Interviewer: The target is Replication factor A protein 3 from Glomeraceae: MNNKTEPSSPRINFSLLSKYRGQTVRCIGRVLNTTKTDATLETCDRGQVTVHLEPDTTLMPFSNVEVVGRVTTELGIKVYVTYDINDDFDFDFYNSLVKLSQNYPNLFS

The starting nanobody, numbered sequentially, is: QVQLQESGGGLVQAGGSLRLSCAASGRVKGIVQEGWFRQAPGKEREFVATIKLKRGKPYYTDSVKGRFTISRDNAKNTVYLQMNSLKPDDTAVYYCAAKYRQETDGEKLKSKPYWGQGTQVTVSS

Here is the predicted structure of the unmutated complex.
């Protein structure tokens, strides 16, 4: 049996959430606040997305993260995994890459 | 991994002050952000304050702004929380937390903090 490489999940910003409802996506943002099971991320296009975390998970407020998860019907993200993003990350440049990826999906898959 | 040890908790009257310390030992290289959380009985753990280690920039939850100050002694690998004008609502176990920088290119560190054991702060009315 051959192992297949899983396709990478699309990288999105706030404006793209509705397009990807029900799909697994990658979203980079800054943690603005947290509750017991959720966090609010400020995305690269300055939107706010609620992310739903696994139990007993806490994100550090005012850190940058990438979440991988499924876009919910309420346009939040149910998170499967979270990765650190450095403090010097260029959100404006990344947002340009997200927009470009929508025009050239085969180059960014 | 890092070991975080909180100290400085205790019983204090409303309006009083306490200074919490959190000493980091073990794997301290690569820590980029530290902070304080608290948990009152029957409540979820909540954010209090954080400090970015590179520039020392602090951030606070709204209920403690102007009363609490977070700071760090880089030589001692110790973060402090100066708590002034304490209120009974500040009563909680206070936990120190640390977050590491993203590691090597071939491996991503999950973005969750490492925790200390906690120190009790009790503010009597």
């Amino acid at each position: 049996m051959n192992n297949k490489t899983e396709p990478s999940s699309p990288r999105i910003n706030f404006s793209l959430l509705s397009k990807y409802r029900g799909q697994t996506v990658r979203c980079i943002g800054r943690v603005l606040n947290t509750t017991k099971t959720d966090a609010t991320l400020e995305t690269c296009d300055r939107g706010q997305v609620t992310v739903h975390l696994e139990p007993d998970t806490t994100l550090m407020p005012f850190s940058n993260v990438e979440v991988v998860g499924r876009v919910t019907t309420e346009l939040g993200i149910k998170v499967y995994v979270t990765y650190d993003i450095n403090d010097d990350f260029d959100f404006d440049f990344y947002n340009s890459l997200v927009k470009l990826s929508q025009n050239y999906p085969n180059l960014f898959s | 991994q890092v070991q975080l040890q909180e100290s400085g908790g205790g019983l204090v009257q409303a309006g009083g002050s306490l200074r919490l310390s959190c000493a980091a030992s073990g794997r301290v290289k690569g820590i980029v952000q530290e902070g304080w959380f608290r948990q009152a009985p029957g409540k979820e753990r909540e954010f209090v304050a954080t400090i970015k280690l590179k520039r020392g920039k602090p951030y606070y939850t709204d209920s403690v702004k102007g009363r609490f100050t977070i700071s760090r002694d880089n030589a001692k690998n110790t973060v402090y929380l100066q708590m002034n004008s304490l209120k009974p609502d500040d009563t909680a176990v206070y936990y120190c937390a640390a977050k590491y920088r993203q590691e090597t290119d071939g491996e991503k560190l999950k973005s969750k903090p490492y925790w200390g054991q906690g120190t009790q702060v009790t503010v009597s009315s």

Designer: All structures and binding changes here come from computer prediction, not measurement.

Interviewer: What do Leu109Met and Pro113Asn do in the binder's CDR3?

Designer: Leu109 grazes target Thr82 and Tyr83, and Pro113 rests on target Thr58. Predicted affinity is essentially unchanged, so the starting design remains the parent. Met109 makes a backbone hydrogen bond with target Asp84, and Asn113 bonds to Thr58's backbone. Losses elsewhere, including binder Ser111's bond to Asp84, may cancel these gains.

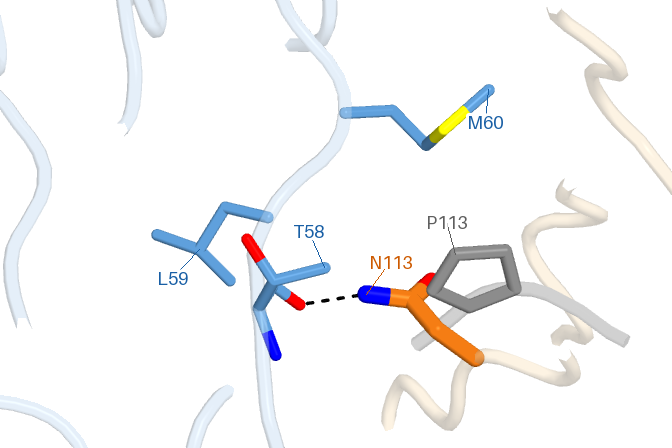
Pro113Asn near target Thr58 and Met60, with the old side chain gray, the new one orange and target residues blue. Here and below, any dashes link polar atoms that lie close in one sampled model; the text goes by what most predictions agree on, which may be fewer bonds.

Interviewer: What about Lys52Leu in CDR2 with Lys99Arg in CDR3?

Designer: Lys52 bonds to the target's Phe62 backbone and pairs with its Asp87. Lys99 contacts target Met60, Ser63 and Asp84. The edits are expected to enhance affinity, and this candidate becomes the parent. Arg99 lies against Met60 and Ser63 and takes over the Asp87 salt bridge, while Leu52 makes little contact. Arginine's reach may suit this acidic patch, though neither edit is tested alone.

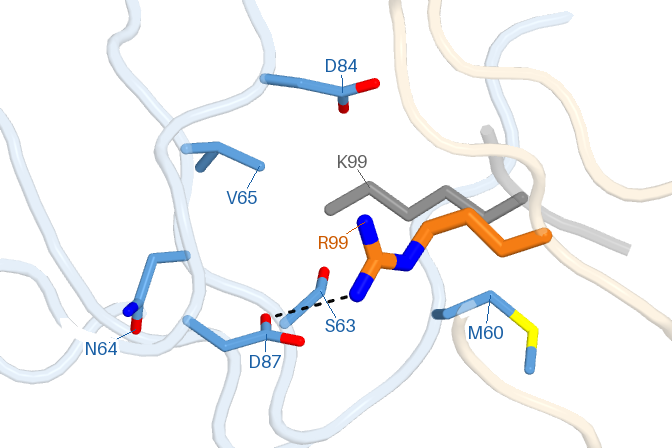
Lys99Arg among target Met60, Ser63, Asp84 and Asp87.

Interviewer: And Gln33Met and Gly35Met in CDR1, with Arg99Tyr?

Designer: Gln33 touches target Met60 and bonds to the backbone of target Pro61. Gly35 skims Met60, and Arg99 pairs with target Asp87. The combination is computed to be strongly unfavorable. No reliable bound arrangement emerges, so lost polar contacts and crowding around Met60 are only possible explanations.

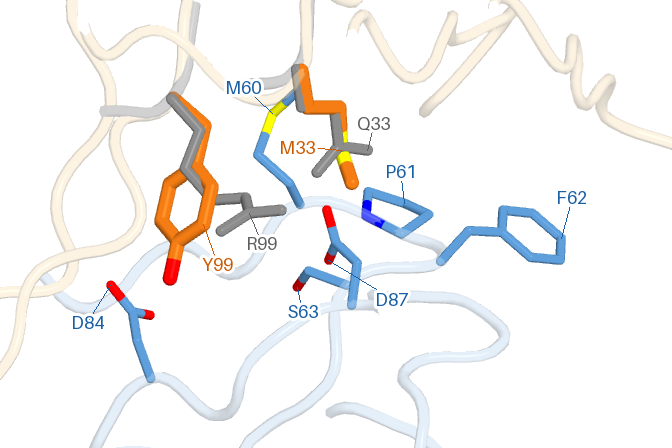
Arg99Tyr and Gln33Met overlaid on the parent's pose, near target Met60, Pro61 and Asp87.

Interviewer: How does Val32Lys in CDR1 fare with Arg101Val in CDR3?

Designer: Val32 just reaches target Asp87, and Arg101 has no lasting contact. This pair is computed to be favorable and is carried forward. Val101 settles against target Asp84 in place of binder Gln102, while Lys32 still only brushes Asp87. Better packing or better placed positive charge could be responsible.

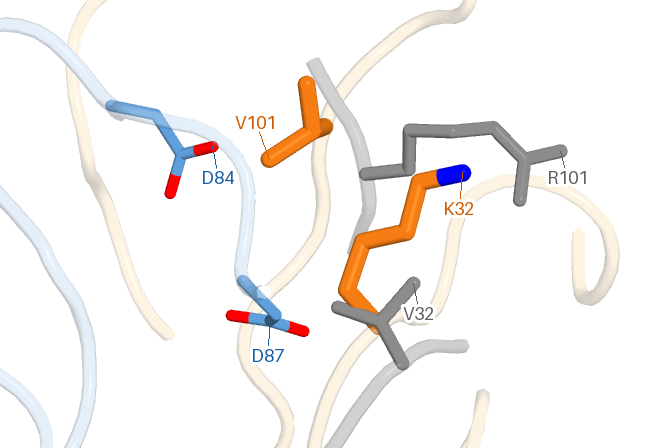
Arg101Val and Val32Lys beside target Asp84 and Asp87.

Interviewer: What happens with Tyr59Trp in CDR2, plus Arg99Asn and Lys108Ile in CDR3?

Designer: Tyr59 hydrogen-bonds to target Arg30 and leans on target Phe62. Arg99 now bridges target Asp84 and Asp87, and Lys108 grazes target Tyr83. These edits are expected to reduce affinity sharply. Trp59 keeps Phe62 but loses Arg30, and short, neutral Asn99 retains only target Met60. The missing polar interactions probably matter.

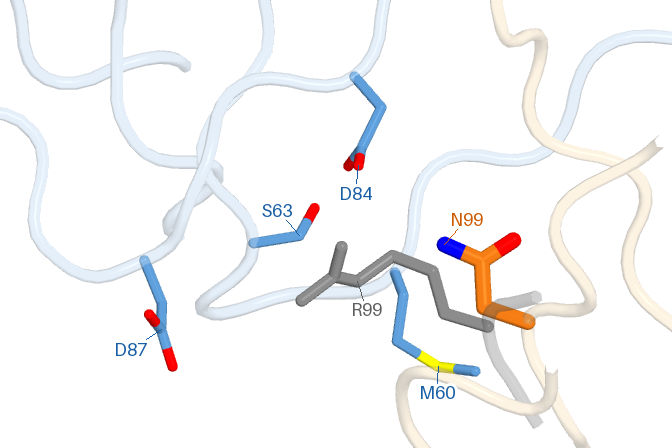
Arg99Asn with target Met60, Ser63, Asp84 and Asp87.

Interviewer: And Thr50Val with Tyr59Ile, both in CDR2?

Designer: Thr50 lightly touches target Met60, Pro61 and Phe62, while Tyr59 engages target Arg30 and Phe62. The computed result is highly unfavorable. The binder cannot be placed with confidence, so I can only suggest that isoleucine poorly replaces tyrosine's ring and hydroxyl.

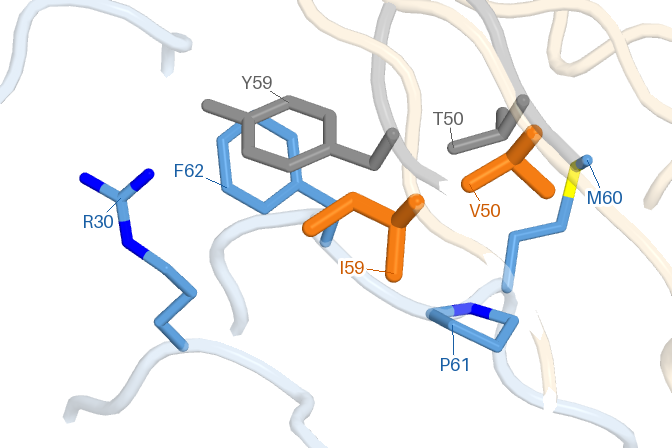
Tyr59Ile and Thr50Val near target Arg30, Met60, Pro61 and Phe62.

Interviewer: What of Leu109Pro, Lys110Ile and Pro113Ile in CDR3?

Designer: Leu109 skims target Thr82 and Tyr83, Lys110 rests on Tyr83, and Pro113 meets target Thr58 and Met60. Together the edits are expected to enhance affinity, giving a new parent. Pro109 sits against target Asp84 and forms a backbone hydrogen bond with it, while the isoleucines keep the existing partners. A stiffer loop and more hydrophobic packing may both contribute.

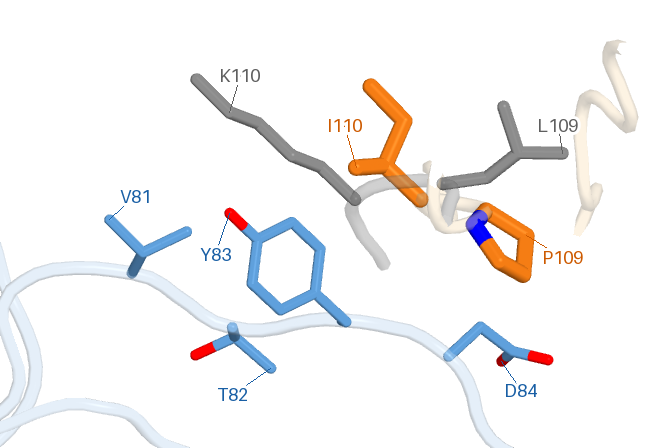
Lys110Ile and Leu109Pro along target Val81 to Asp84.

Interviewer: How about Arg55Ser and Pro58Thr in CDR2?

Designer: Arg55 forms a salt bridge with target Asp88, and Pro58 has no stable partner. The computed effect is neutral, and the parent stays. Neither new residue holds on to the target, which suggests that this salt bridge is dispensable.

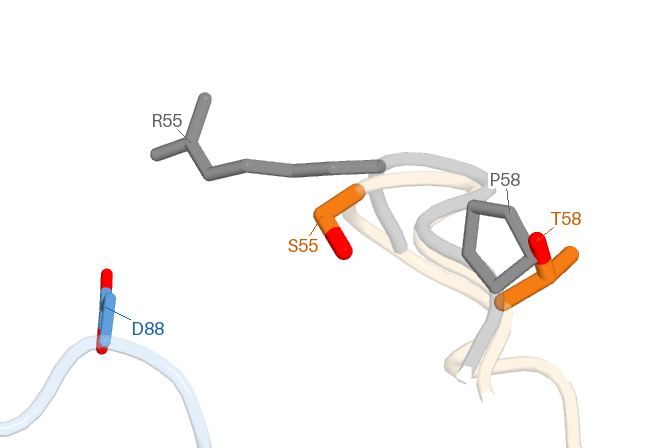
Arg55Ser and Pro58Thr with target Asp88.

Interviewer: And Lys108Tyr with Ser111Ala in CDR3?

Designer: In this parent, Lys108 touches target Tyr83 and pairs with target Glu66, but lies near the target's positive Arg11 and Arg26. Ser111 contacts target Asp84. Affinity is expected to hold steady, and neither edit is kept. Tyr108 and Ala111 preserve the packing, and the lysine's attraction and repulsion may roughly cancel.

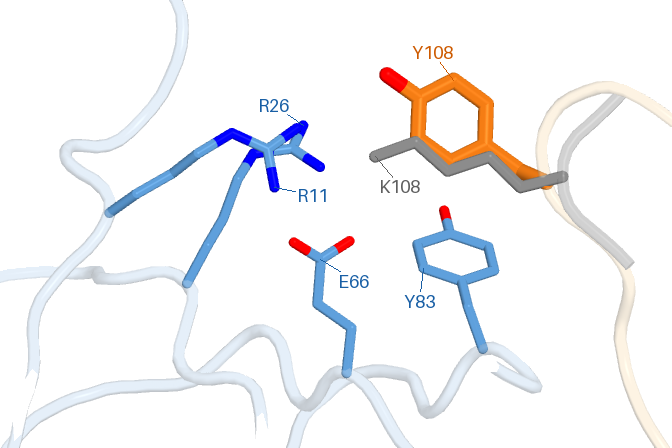
Lys108Tyr among target Arg11, Arg26, Glu66 and Tyr83.

Interviewer: What comes of Arg55His, Tyr59Val and Pro109His?

Designer: Arg55 pairs with target Asp88, Tyr59 holds target Arg30 and Phe62, and Pro109 lies on target Asp84. This candidate is computed to be unfavorable. His55 hydrogen-bonds to Asp88, and His109 keeps the backbone bond without the packing. Val59 loses Arg30, and binder Phe47 and Thr50 leave Phe62, although other residues move in. I suspect the tyrosine's removal, but it is not isolated.

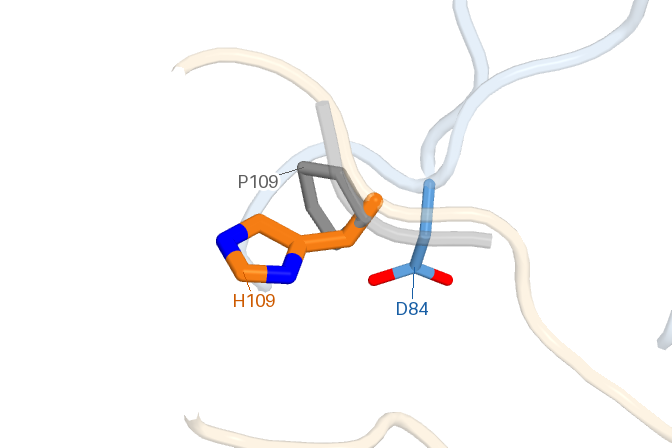
Pro109His beside target Asp84.

Interviewer: What about Gly35Ser with Arg55Asp?

Designer: Gly35 hardly reaches target Met60, and Arg55 pairs with target Asp88. Expected affinity is about the same, so the parent stands. Ser35 fits against Met60, while Asp55 has no regular contact. Even reversing the charge at binder position 55 seems tolerable.

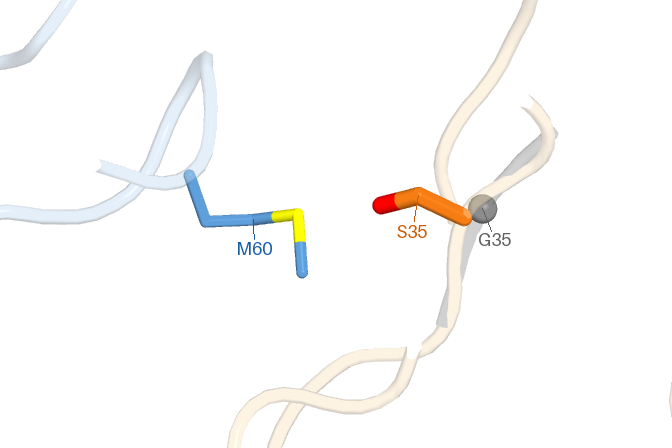
Gly35Ser next to target Met60.

Interviewer: And Ala98Ile with Arg99Ile in CDR3?

Designer: Ala98 has no consistent contact, whereas Arg99 engages target Met60, Ser63, Asp84 and Asp87. The pair is expected to reduce affinity greatly. Ile99 keeps only Met60, which Ile98 grazes. Binder Lys32 picks up Asp84, but apparently cannot make up for arginine's salt bridges.

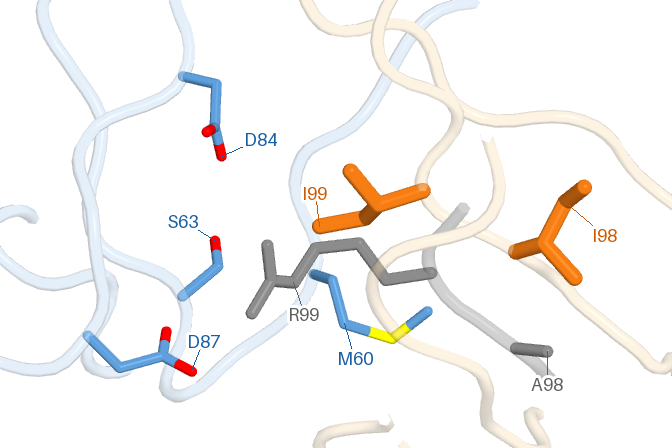
Arg99Ile and Ala98Ile near target Met60, Ser63, Asp84 and Asp87.

Interviewer: How do Arg55His and Ile110His compare with the parent?

Designer: Arg55 pairs with target Asp88, and Ile110 leans on target Tyr83. They are computed to make little difference and are not adopted. His55 hydrogen-bonds to Asp88, while His110 keeps Tyr83 and bonds to the backbone of target Thr82. These look like even trades.

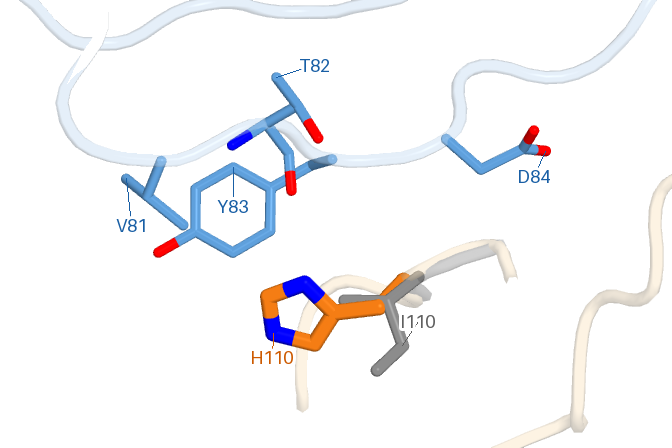
Ile110His along target Val81 to Asp84.

Interviewer: And Lys54Arg with Arg55His in CDR2?

Designer: Both original residues form salt bridges with target Asp88. Predicted affinity stays level, leaving the parent in place. Arg54 preserves its bridge and His55 offers a hydrogen bond, so the aspartate probably sees similar chemistry.

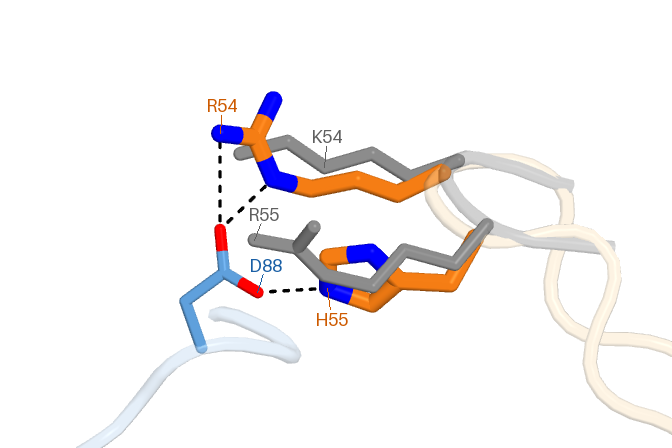
Lys54Arg and Arg55His beside target Asp88.

Interviewer: What do Pro109Thr and Ile113Glu do?

Designer: Pro109 contacts target Asp84, and Ile113 covers target Thr58 and Met60. The change is computed to be very unfavorable. Thr109 keeps the backbone bond, but neither it nor binder Ser111 packs against Asp84. Glu113 loses Met60, and a carboxylate plausibly suits that hydrophobic spot poorly, though either edit could contribute.

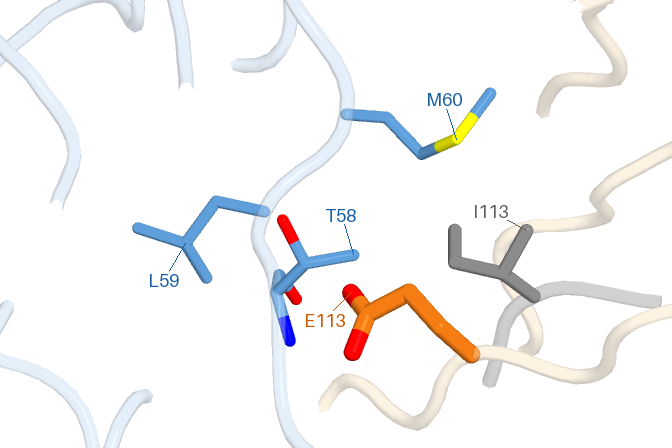
Ile113Glu near target Thr58, Leu59 and Met60.

Interviewer: What about Lys108Gly with Pro109Tyr?

Designer: Lys108 meets target Glu66 and Tyr83, and Pro109 meets target Asp84. No real shift in affinity is expected, and the parent is retained. Gly108 loses contact and binder Ile110 leaves Tyr83, while Tyr109 keeps the backbone bond. Packing on Tyr83 appears optional, as does the proline.

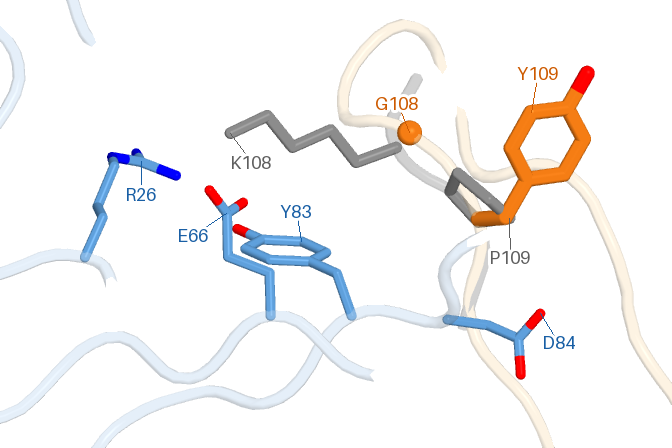
Lys108Gly and Pro109Tyr with target Arg26, Glu66, Tyr83 and Asp84.

Interviewer: And Arg99Asp, Pro109Leu and Ile113Gln?

Designer: Arg99 bridges target Asp84 and Asp87, Pro109 bonds to Asp84's backbone, and Ile113 covers target Thr58 and Met60. These edits are expected to reduce affinity by a wide margin. Asp99 bonds to Met60's backbone but loses the salt bridges, and is probably repelled by the aspartates. Leu109 shifts to target Val81 and Tyr83, and Gln113 loses Met60, so the cost may be shared.

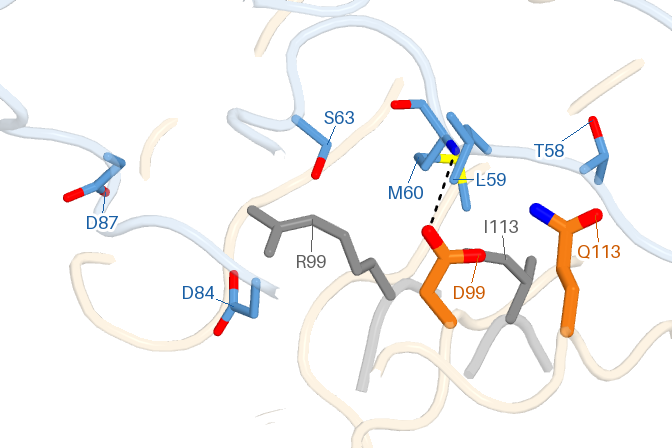
Arg99Asp and Ile113Gln among target Thr58, Met60, Asp84 and Asp87.

Interviewer: How does Glu34Met in CDR1 fare with Lys108Gly?

Designer: Glu34 brushes target Met60, and Lys108 contacts target Glu66 and Tyr83. The candidate is computed to be on a par with the parent, which stays. Met34 remains peripheral, and Gly108 sheds both the salt bridge and the nearby repulsion, again suggesting a balance.

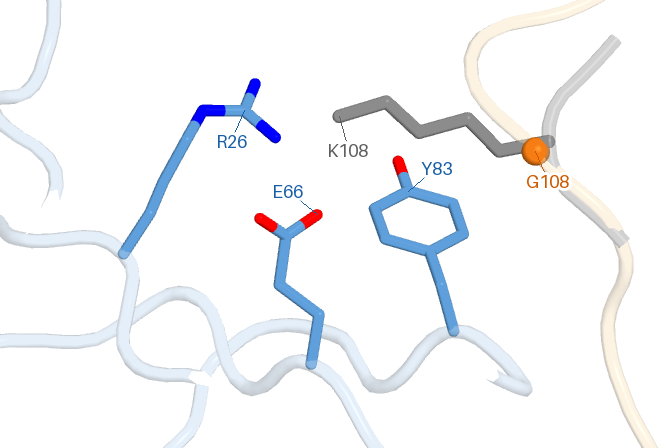
Lys108Gly near target Arg26, Glu66 and Tyr83.

Interviewer: Which design is best overall?

Designer: The one carrying Val32Lys, Lys52Leu, Lys99Arg, Arg101Val, Leu109Pro, Lys110Ile and Pro113Ile. Its modelled interface is confident, and these edits are expected to enhance affinity greatly over the start: QVQLQESGGGLVQAGGSLRLSCAASGRVKGIKQEGWFRQAPGKEREFVATILLKRGKPYYTDSVKGRFTISRDNAKNTVYLQMNSLKPDDTAVYYCAARYVQETDGEKPISKIYWGQGTQVTVSS

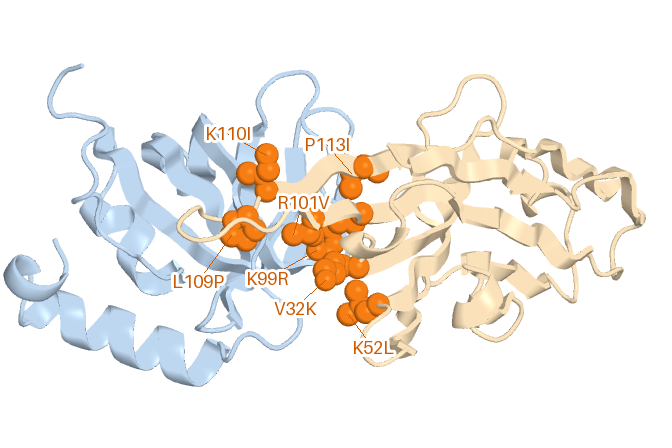
The final complex, with the target pale blue, the binder pale orange and side chains that differ from the start as orange spheres.

Interviewer: So what does this target want from a binder?

Designer: The predictions favor a long, positive side chain at binder position 99, with arginine reaching target Asp84 and Asp87, and tyrosine at 59, spanning target Arg30 and Phe62. Every candidate replacing either is computed to be unfavorable, though always alongside other edits.

They also favor covering the target's Thr58 to Phe62 stretch, using the binder's hydrophobic Phe37, Phe47 and Ile113 together with Gln33 and Thr50. At target Asp84, they favor packing from binder Val101 and a backbone hydrogen bond from position 109, which several residues can supply.

Binder positions 55, 108 and 110 tolerate varied chemistry. The predictions argue against neutral or acidic residues at 99, small branched residues at 59 and, probably, negative charge at 113.